# Editing a nanobody against an rRNA adenine N(6)-methyltransferase

Our target is an rRNA adenine N(6)-methyltransferase, or possibly one domain of it: MLQKEVVDRMAAGPGSKVYGRLSVMLQAYCQVTSLFVVPPGAFRPPPKVDSAVVRLVPRDPASIGINDHRRFAEVVKAAFGQRRKTLRNALNNVVSAEQFIAAGVRPDARAAQLDVAEFVALAPAS

Our starting binder is this nanobody: QVQLVESGGGLVQAEGSLRLSCLVSGDISNFYSMGWYRQAPGKQREFVARIYYDGSTEYADSVRGRFTISKDNSKKTLYLQMGSLQPEDTAVYYCRLSLLRLYWGQGTQVTVSS

Computed backbone of the complex, before any changes:
């Protein structure tokens, strides 16, 4: 059981203000399900914020399309490290124009507009 | 396994309409988005339209107002309603599913004659 704000970031999807590097990195390797919110009054002493229960189920390694985990982490880190810039600029010299085309990812998109599968598709060096 | 099968392509006169369908098989309960992409001869594949799991949509500027993306979850079918078609819309149209990884269909040819 964690603070609701942490669970929200873990489970966030594209377009959410809380969607970020944590969201992508966790969801690439785990199925993340937010189960229910627990109000402060359910605890002694009561915390100042809501809590939430989250379920994390590790994905079958065979179903994960990531062959180079360090590369994947590097791509995601670079994208969210410059989240106000286009991916073309944030991933300059990291992801090629051909890789954007193959994944169907617009180079003028921003990191928060990409889902996890799109980041996975951008990760291969070639 | 997940498979995508496009249909509904063909030859149509300018200003005409077509509806493309993409039948999805397999478990897609956790998809992020579904979309349509197209590739004209001698050009690179380009984004056309996308619908997210929450129903929100996104369109390329070149098709906004003319094309409508929709889905029918009970039939596992993605649609692209194409109106006011022009010769520059001629392309192979591909269905894409964003799930754990990206899945692509085989494509369906759309040809718009003047």
């Amino acid at each position: 059981m964690l603070q609701k704000e942490v669970v929200d970031r873990m489970a966030a999807g594209p377009g959410s203000k809380v969607y970020g590097r944590l969201s992508v990195m966790l969801q690439a390797y785990c199925q993340v399900t937010s189960l229910f919110v627990v109000p402060p009054g359910a605890f002694r002493p009561p915390p100042k914020v809501d809590s939430a229960v989250v379920r994390l189920v590790p994905r079958d390694p065979a179903s994960i399309g990531i062959n180079d985990h360090r590369r994947f982490a590097e791509v995601v880190k670079a994208a969210f490290g410059q989240r106000r810039k286009t991916l073309r600029n944030a991933l300059n010299n990291v992801v090629s124009a051909e890789q954007f085309i193959a994944a169907g990812v617009r180079p003028d998109a921003r990191a928060a507009q990409l889902d996890v599968a799109e980041f996975v598709a951008l990760a291969p060096a070639s | 396994q997940v498979q995508l099968v496009e249909s509904g392509g063909g030859l149509v006169q300018a200003e005409g309409s077509l509806r493309l369908s993409c039948l999805v098989s397999g478990d897609i309960s956790n998809f992020y988005s579904m979309g349509w992409y197209r590739q004209a001869p001698g050009k690179q594949r380009e984004f056309v339209a996308r619908i997210y799991y929450d129903g929100s949509t996104e369109y390329a500027d070149s098709v906004r107002g003319r094309f409508t993306i929709s889905k029918d979850n009970s039939k596992k079918t993605l649609y692209l309603q194409m109106g006011s078609l022009q010769p520059e819309d001629t392309a192979v149209y591909y269905c894409r599913l964003s799930l754990l990884r990206l899945y692509w269909g085989q494509g369906t040819q759309v040809t718009v004659s003047s």

The site spans target helices carrying Ser63, Ala117 and Glu118, and loops carrying Arg59, Gly104 and Asp115. Numbering runs sequentially along each chain and follows no antibody scheme. Every structure and binding verdict here is computed, not measured. Each round edits the best binder so far, which we'll call the parent sequence.

## p.Arg50Lys

The CDR2 edit p.Arg50Lys is predicted to strengthen binding. Lysine keeps arginine's salt bridge with target Glu118, while binder Leu100 loses touch with target Ser63. The slimmer cation may fit better, though the contacts don't show why. We carry Lys50 forward.

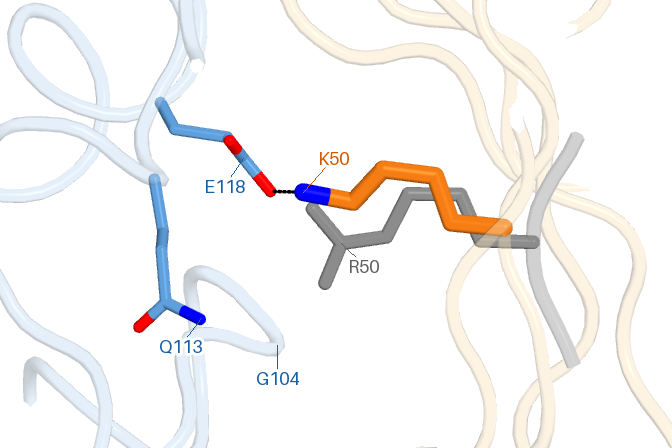
Here is p.Arg50Lys, old side chain gray and new orange, with target Gly104, Gln113 and Glu118 in blue. The close-ups each come from a single predicted structure, whose polar contacts are dashed; some don't hold up in repeat predictions, and the text doesn't count them.

## p.Ser98Pro

The predicted outcome of p.Ser98Pro, in CDR3, is a large loss of binding. Serine hydrogen-bonds to target Asp115; with proline, the complex cannot be placed reliably. Proline donates no hydrogen bond and constrains the backbone, and either could matter.

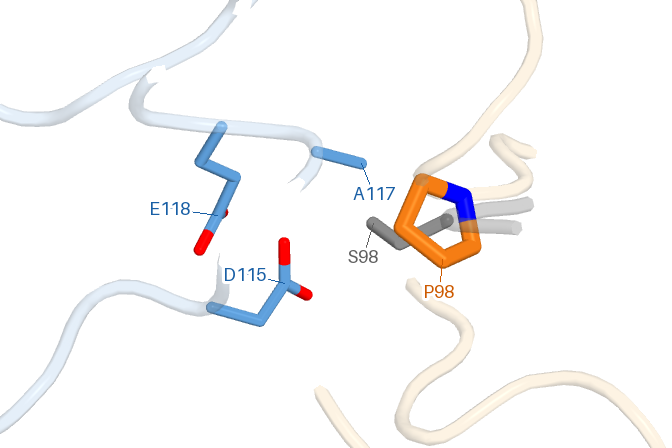
We see p.Ser98Pro overlaid on the parent's pose, near target Asp115, Ala117 and Glu118.

## p.Lys50Val

Swapped into the parent sequence, p.Lys50Val impairs modelled binding. Short, neutral valine gives up the salt bridge to target Glu118 and finds no lasting partner. Binder Tyr52, Arg96 and Leu102 also lose contacts, so the cost may extend beyond charge. Lys50 stays.

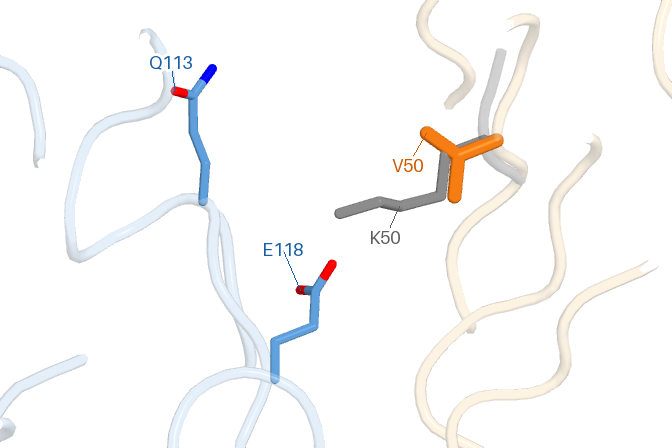
This is p.Lys50Val with target Gln113 and Glu118.

## p.Arg96Leu

With p.Arg96Leu, in CDR3, predicted affinity falls. Arginine packs against target Glu118, forms a salt bridge with it, and hydrogen-bonds to the backbone of target Ala103 and Gly104. Leucine keeps none of this, and a new contact between binder Tyr32 and target Ala117 apparently cannot compensate.

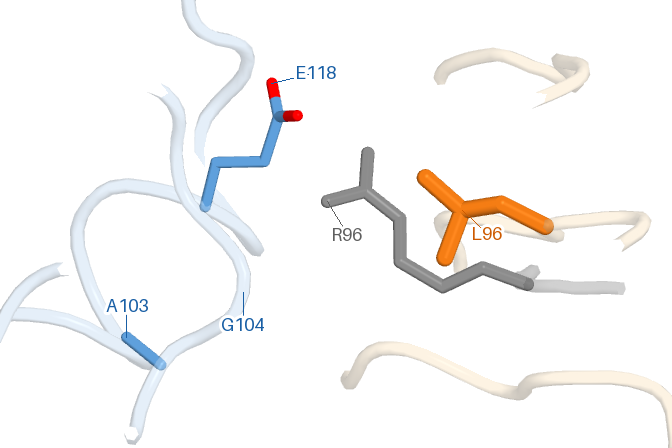
Target Ala103, Gly104 and Glu118 accompany p.Arg96Leu.

## p.Glu58Asp, p.Leu100Tyr and p.Leu102Ile

Together, p.Glu58Asp in CDR2 and p.Leu100Tyr and p.Leu102Ile in CDR3 are expected to weaken binding. Asp58 preserves the salt bridge to target Arg106. Position 100 shifts from target Arg59 to Ser63, and Ile102 keeps target Ala117 but trades Ala103 and Ala121 for Glu118. We can't single out a cause.

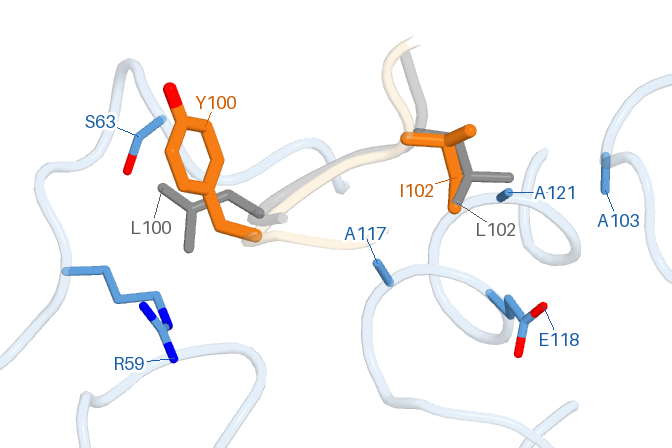
Here are p.Leu100Tyr and p.Leu102Ile with target Arg59, Ser63, Ala117 and Ala121.

## p.Tyr52Phe, p.Glu58Phe and p.Leu99Gly

The computed outcome of p.Tyr52Phe, p.Glu58Phe and p.Leu99Gly is a steep loss of binding, with no dependable pose. In the parent, Tyr52 hydrogen-bonds to the backbone of target Gln113, Glu58 pairs with target Arg106, and Leu99 grazes target Ala117. Lost polar groups or a looser CDR3 could be responsible.

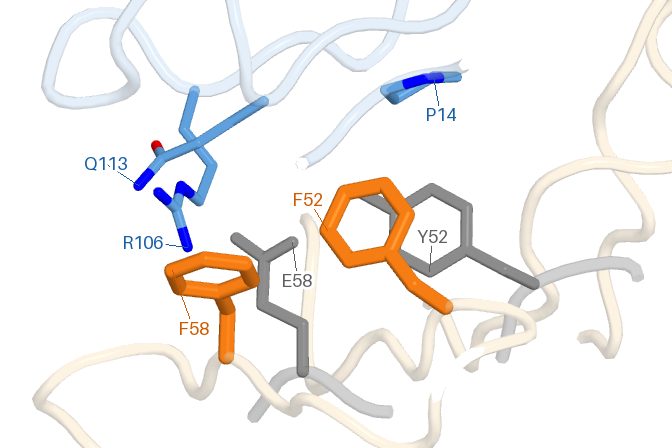
We see p.Tyr52Phe and p.Glu58Phe with target Pro14, Arg106 and Gln113.

## p.Arg96Phe

Introduced into the parent sequence, p.Arg96Phe severely impairs predicted binding, leaving the pose uncertain. Like leucine, phenylalanine offers nothing polar to target Glu118 or the nearby backbone, and its rigid ring may be harder to accommodate.

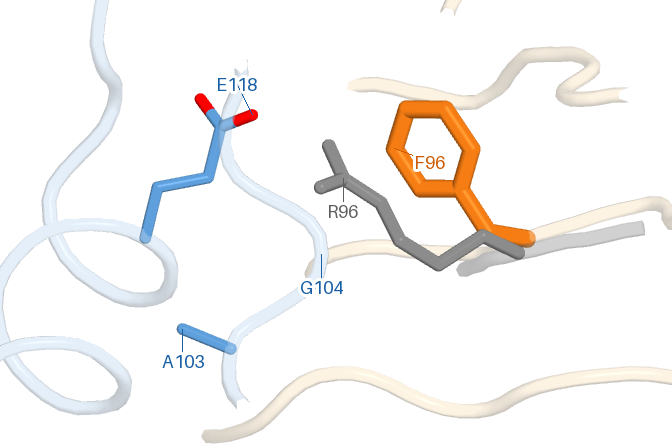
This is p.Arg96Phe beside target Ala103, Gly104 and Glu118.

## p.Ser33Thr

With p.Ser33Thr, in CDR1, expected affinity falls sharply. Serine hydrogen-bonds to target Asp115. Threonine retains a hydroxyl, yet no trustworthy pose emerges, which suggests there is little room for its extra methyl.

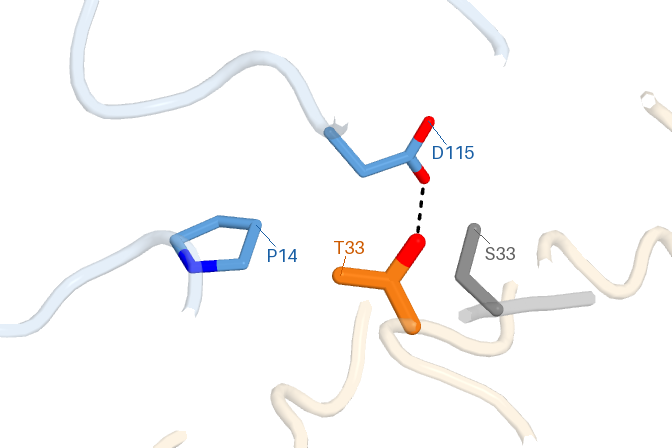
Target Pro14 and Asp115 accompany p.Ser33Thr.

## p.Leu100Ser

The CDR3 edit p.Leu100Ser strengthens modelled binding. Serine still rests against target Arg59 and adds a hydrogen bond to the backbone of target Ser63. That plausibly outweighs binder Tyr52 losing its bond to target Gln113. Ser100 joins the parent sequence.

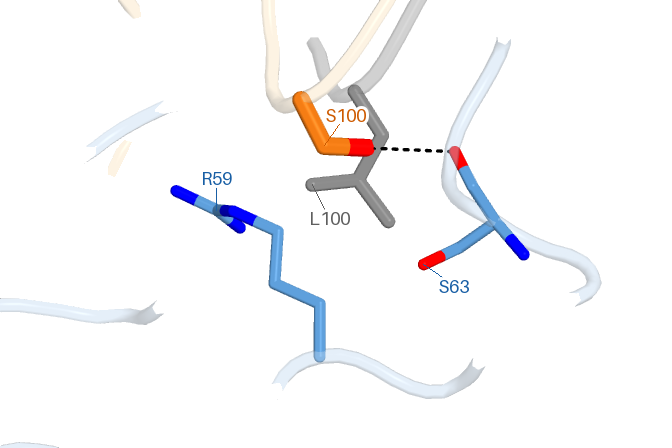
Here is p.Leu100Ser with target Arg59 and Ser63.

## p.Asn30Gly, p.Tyr52Asp and p.Tyr53Arg

The predicted outcome of p.Asn30Gly in CDR1, with p.Tyr52Asp and p.Tyr53Arg in CDR2, is a gain in binding. Position 30 only brushes target Gln31 either way, and neither CDR2 position holds a stable contact before or after. Binder Lys50 even loses its salt bridge, and Arg96 its bond to target Gly104. The contacts leave this gain unexplained. All three edits go forward.

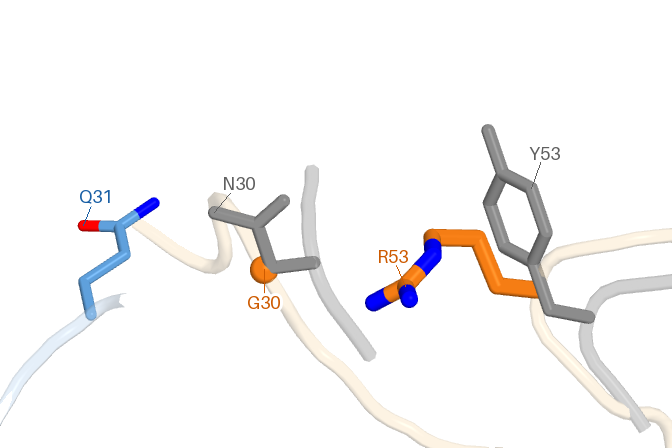
We see p.Asn30Gly and p.Tyr53Arg with target Gln31.

## p.Gly30Asn, p.Ser100Tyr and p.Leu102Ile

Swapped in together, p.Gly30Asn, p.Ser100Tyr and p.Leu102Ile impair computed binding. Asn30 still skims target Gln31, Ile102 adds packing against target Glu118, and binder Trp104 gains a hydrogen bond. Tyr100 leans on target Arg59 and Ser63 but lacks serine's hydrogen bond, one possible cause among these changes.

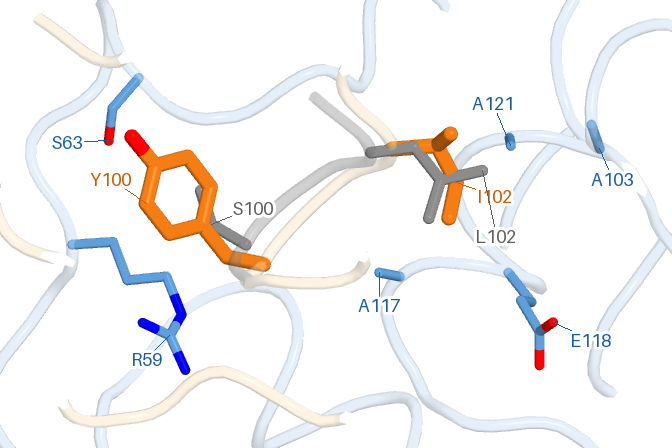
Here are p.Ser100Tyr and p.Leu102Ile with target Arg59, Ser63, Ala117 and Glu118.

## p.Gly30Tyr, p.Arg96Tyr and p.Arg101Ser

With p.Gly30Tyr, p.Arg96Tyr and p.Arg101Ser, predicted affinity plunges and no pose is convincing. Position 30 gains bulk, and the charge facing target Glu118 goes. So does CDR3's Arg101, which hydrogen-bonds to the backbone of target Ala62 and Ser63 and packs against Gly65. Any of these could contribute.

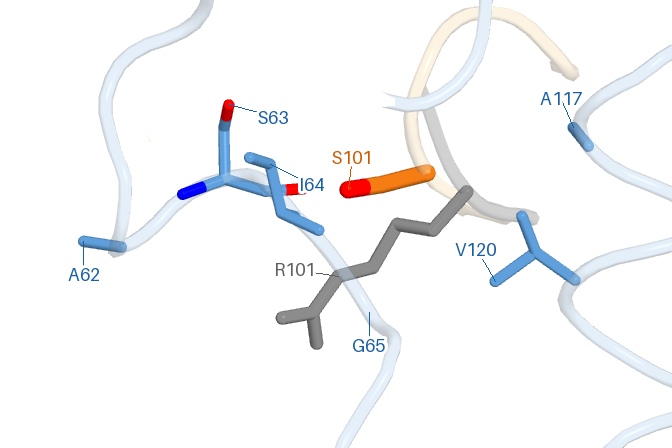
This is p.Arg101Ser overlaid on the parent's pose, near target Ala62, Ser63 and Gly65.

## p.Arg101Tyr

On its own, p.Arg101Tyr is predicted to weaken binding greatly. Tyrosine keeps the packing against target Gly65 but loses the bonds to Ala62 and Ser63. Binder Phe47, Lys50 and Arg96 all gain contacts without rescuing it, so those backbone bonds appear especially valuable.

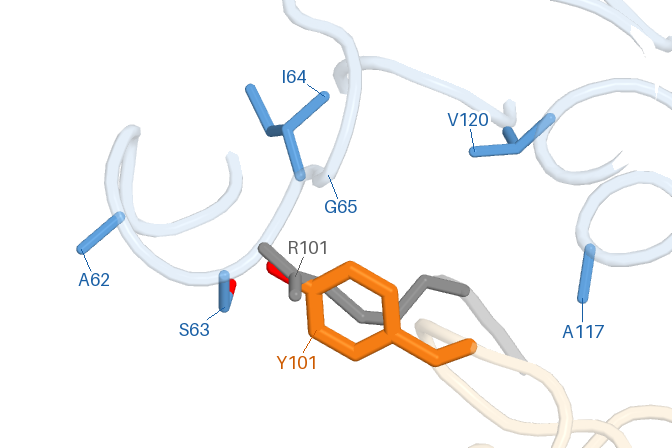
Target Ala62, Ser63 and Gly65 accompany p.Arg101Tyr.

## p.Ser29Thr, p.Gly30Gln and p.Arg96His

The modelled outcome of p.Ser29Thr, p.Gly30Gln and p.Arg96His is a heavy loss of binding, without a credible pose. The parent's Ser29 and Gly30 scarcely reach target Gln31. Histidine, shorter than arginine and mostly neutral, probably serves target Glu118 poorly, but it isn't tested alone.

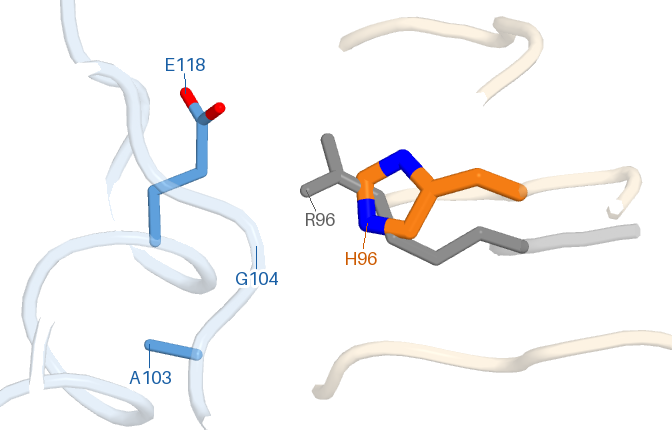
We see p.Arg96His with target Ala103, Gly104 and Glu118.

## p.Gly30Thr, p.Ser100Trp and p.Leu102Ala

Placed in the parent sequence, p.Gly30Thr, p.Ser100Trp and p.Leu102Ala badly impair expected binding, and the pose is unresolved. Tryptophan may crowd target Arg59 and Ser63, while alanine has less surface than leucine to cover target Ala117 and Ala121. Replacing glycine near target Gln31 may also count.

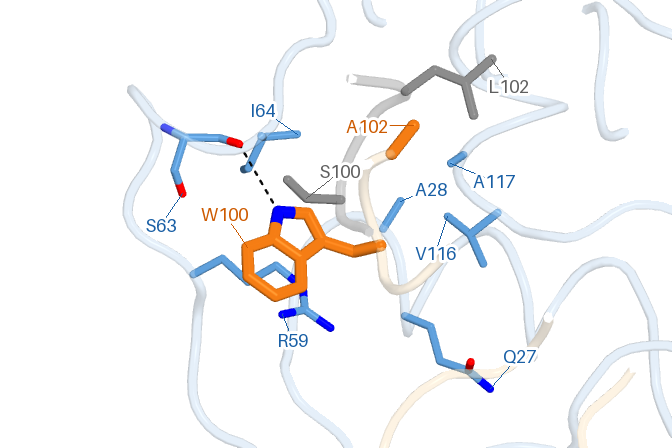
Here are p.Ser100Trp and p.Leu102Ala with target Arg59, Ser63 and Ala117.

## p.Ser29Arg, p.Tyr32Met and p.Ser98Tyr

With p.Ser29Arg, p.Tyr32Met and p.Ser98Tyr, computed affinity drops steeply, again without a reliable pose. Ser29 is peripheral, but the parent's Tyr32 hydrogen-bonds to target Gln27 and packs against Asp115 and Val116, while Ser98 bonds to Asp115. Disturbing both partners of that aspartate is a plausible explanation.

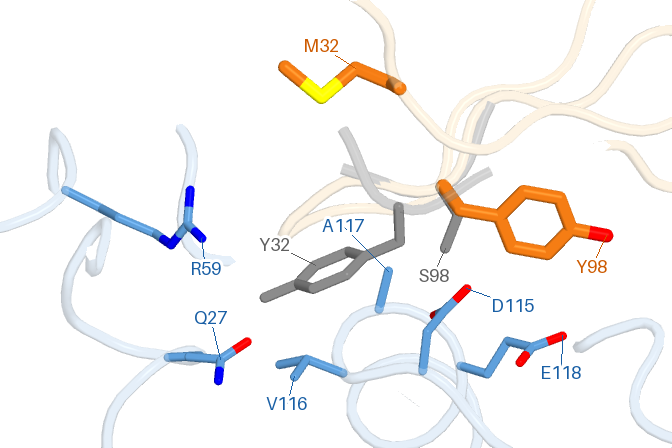
These are p.Tyr32Met and p.Ser98Tyr overlaid on the parent's pose, near target Gln27, Asp115 and Val116.

## p.Gly30Leu

The CDR1 edit p.Gly30Leu greatly weakens predicted binding. Leucine, like glycine, just grazes target Gln31, and binder Tyr32 gains a hydrogen bond to target Arg59. The contacts don't explain the loss; perhaps the loop prefers a backbone shape that glycine and asparagine adopt more easily.

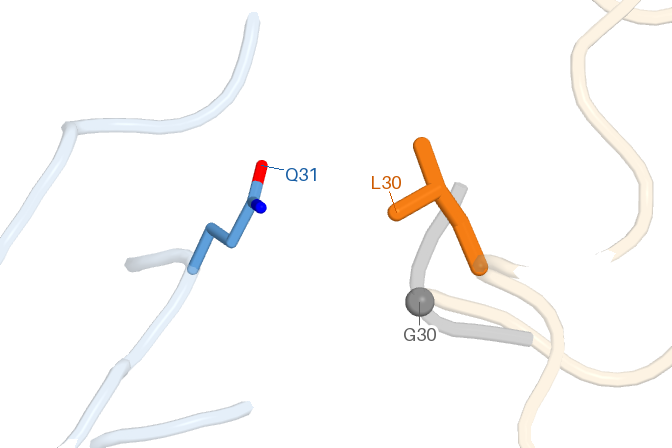
This is p.Gly30Leu with target Gln31.

## The design and its site

The best design carries p.Asn30Gly, p.Arg50Lys, p.Tyr52Asp, p.Tyr53Arg and p.Leu100Ser. It is predicted to bind far better than the start, with a confidently modelled interface.

Here is its sequence: QVQLVESGGGLVQAEGSLRLSCLVSGDISGFYSMGWYRQAPGKQREFVAKIDRDGSTEYADSVRGRFTISKDNSKKTLYLQMGSLQPEDTAVYYCRLSLSRLYWGQGTQVTVSS

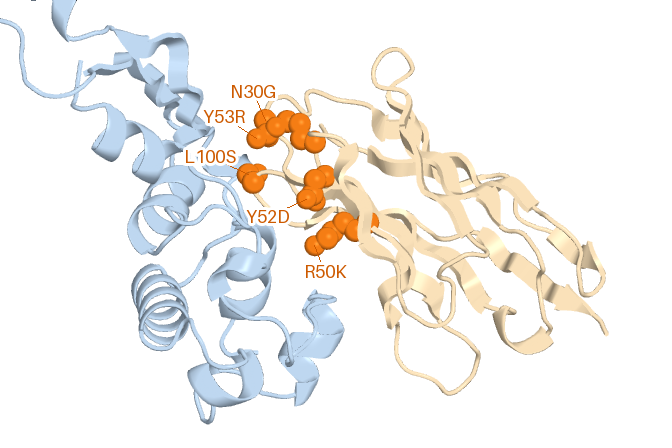
The whole complex shows the target in pale blue, the binder in pale orange, and changed side chains as orange spheres.

So what does this target want? The predictions favor arginine at binder position 96, against target Glu118, and at 101, against the backbone of target Ala62 and Ser63. They favor small hydroxyl side chains: Ser33 and Ser98 for target Asp115, and Ser100 for the Ser63 backbone. Binder Tyr32 covers target Val116, Leu102 covers Ala117 and Ala121, and framework Tyr37 and Gln44 meet target Gly104 and Ile101, though none of these is edited alone. Lysine is preferred at binder position 50, even though its salt bridge does not persist.

In the binder, the predictions argue against hydrophobic or aromatic replacements for Arg96 or Arg101, proline at 98, threonine at 33, valine at 50 and leucine at 30. Large rings at 100 are also suspect, though they appear only alongside other edits.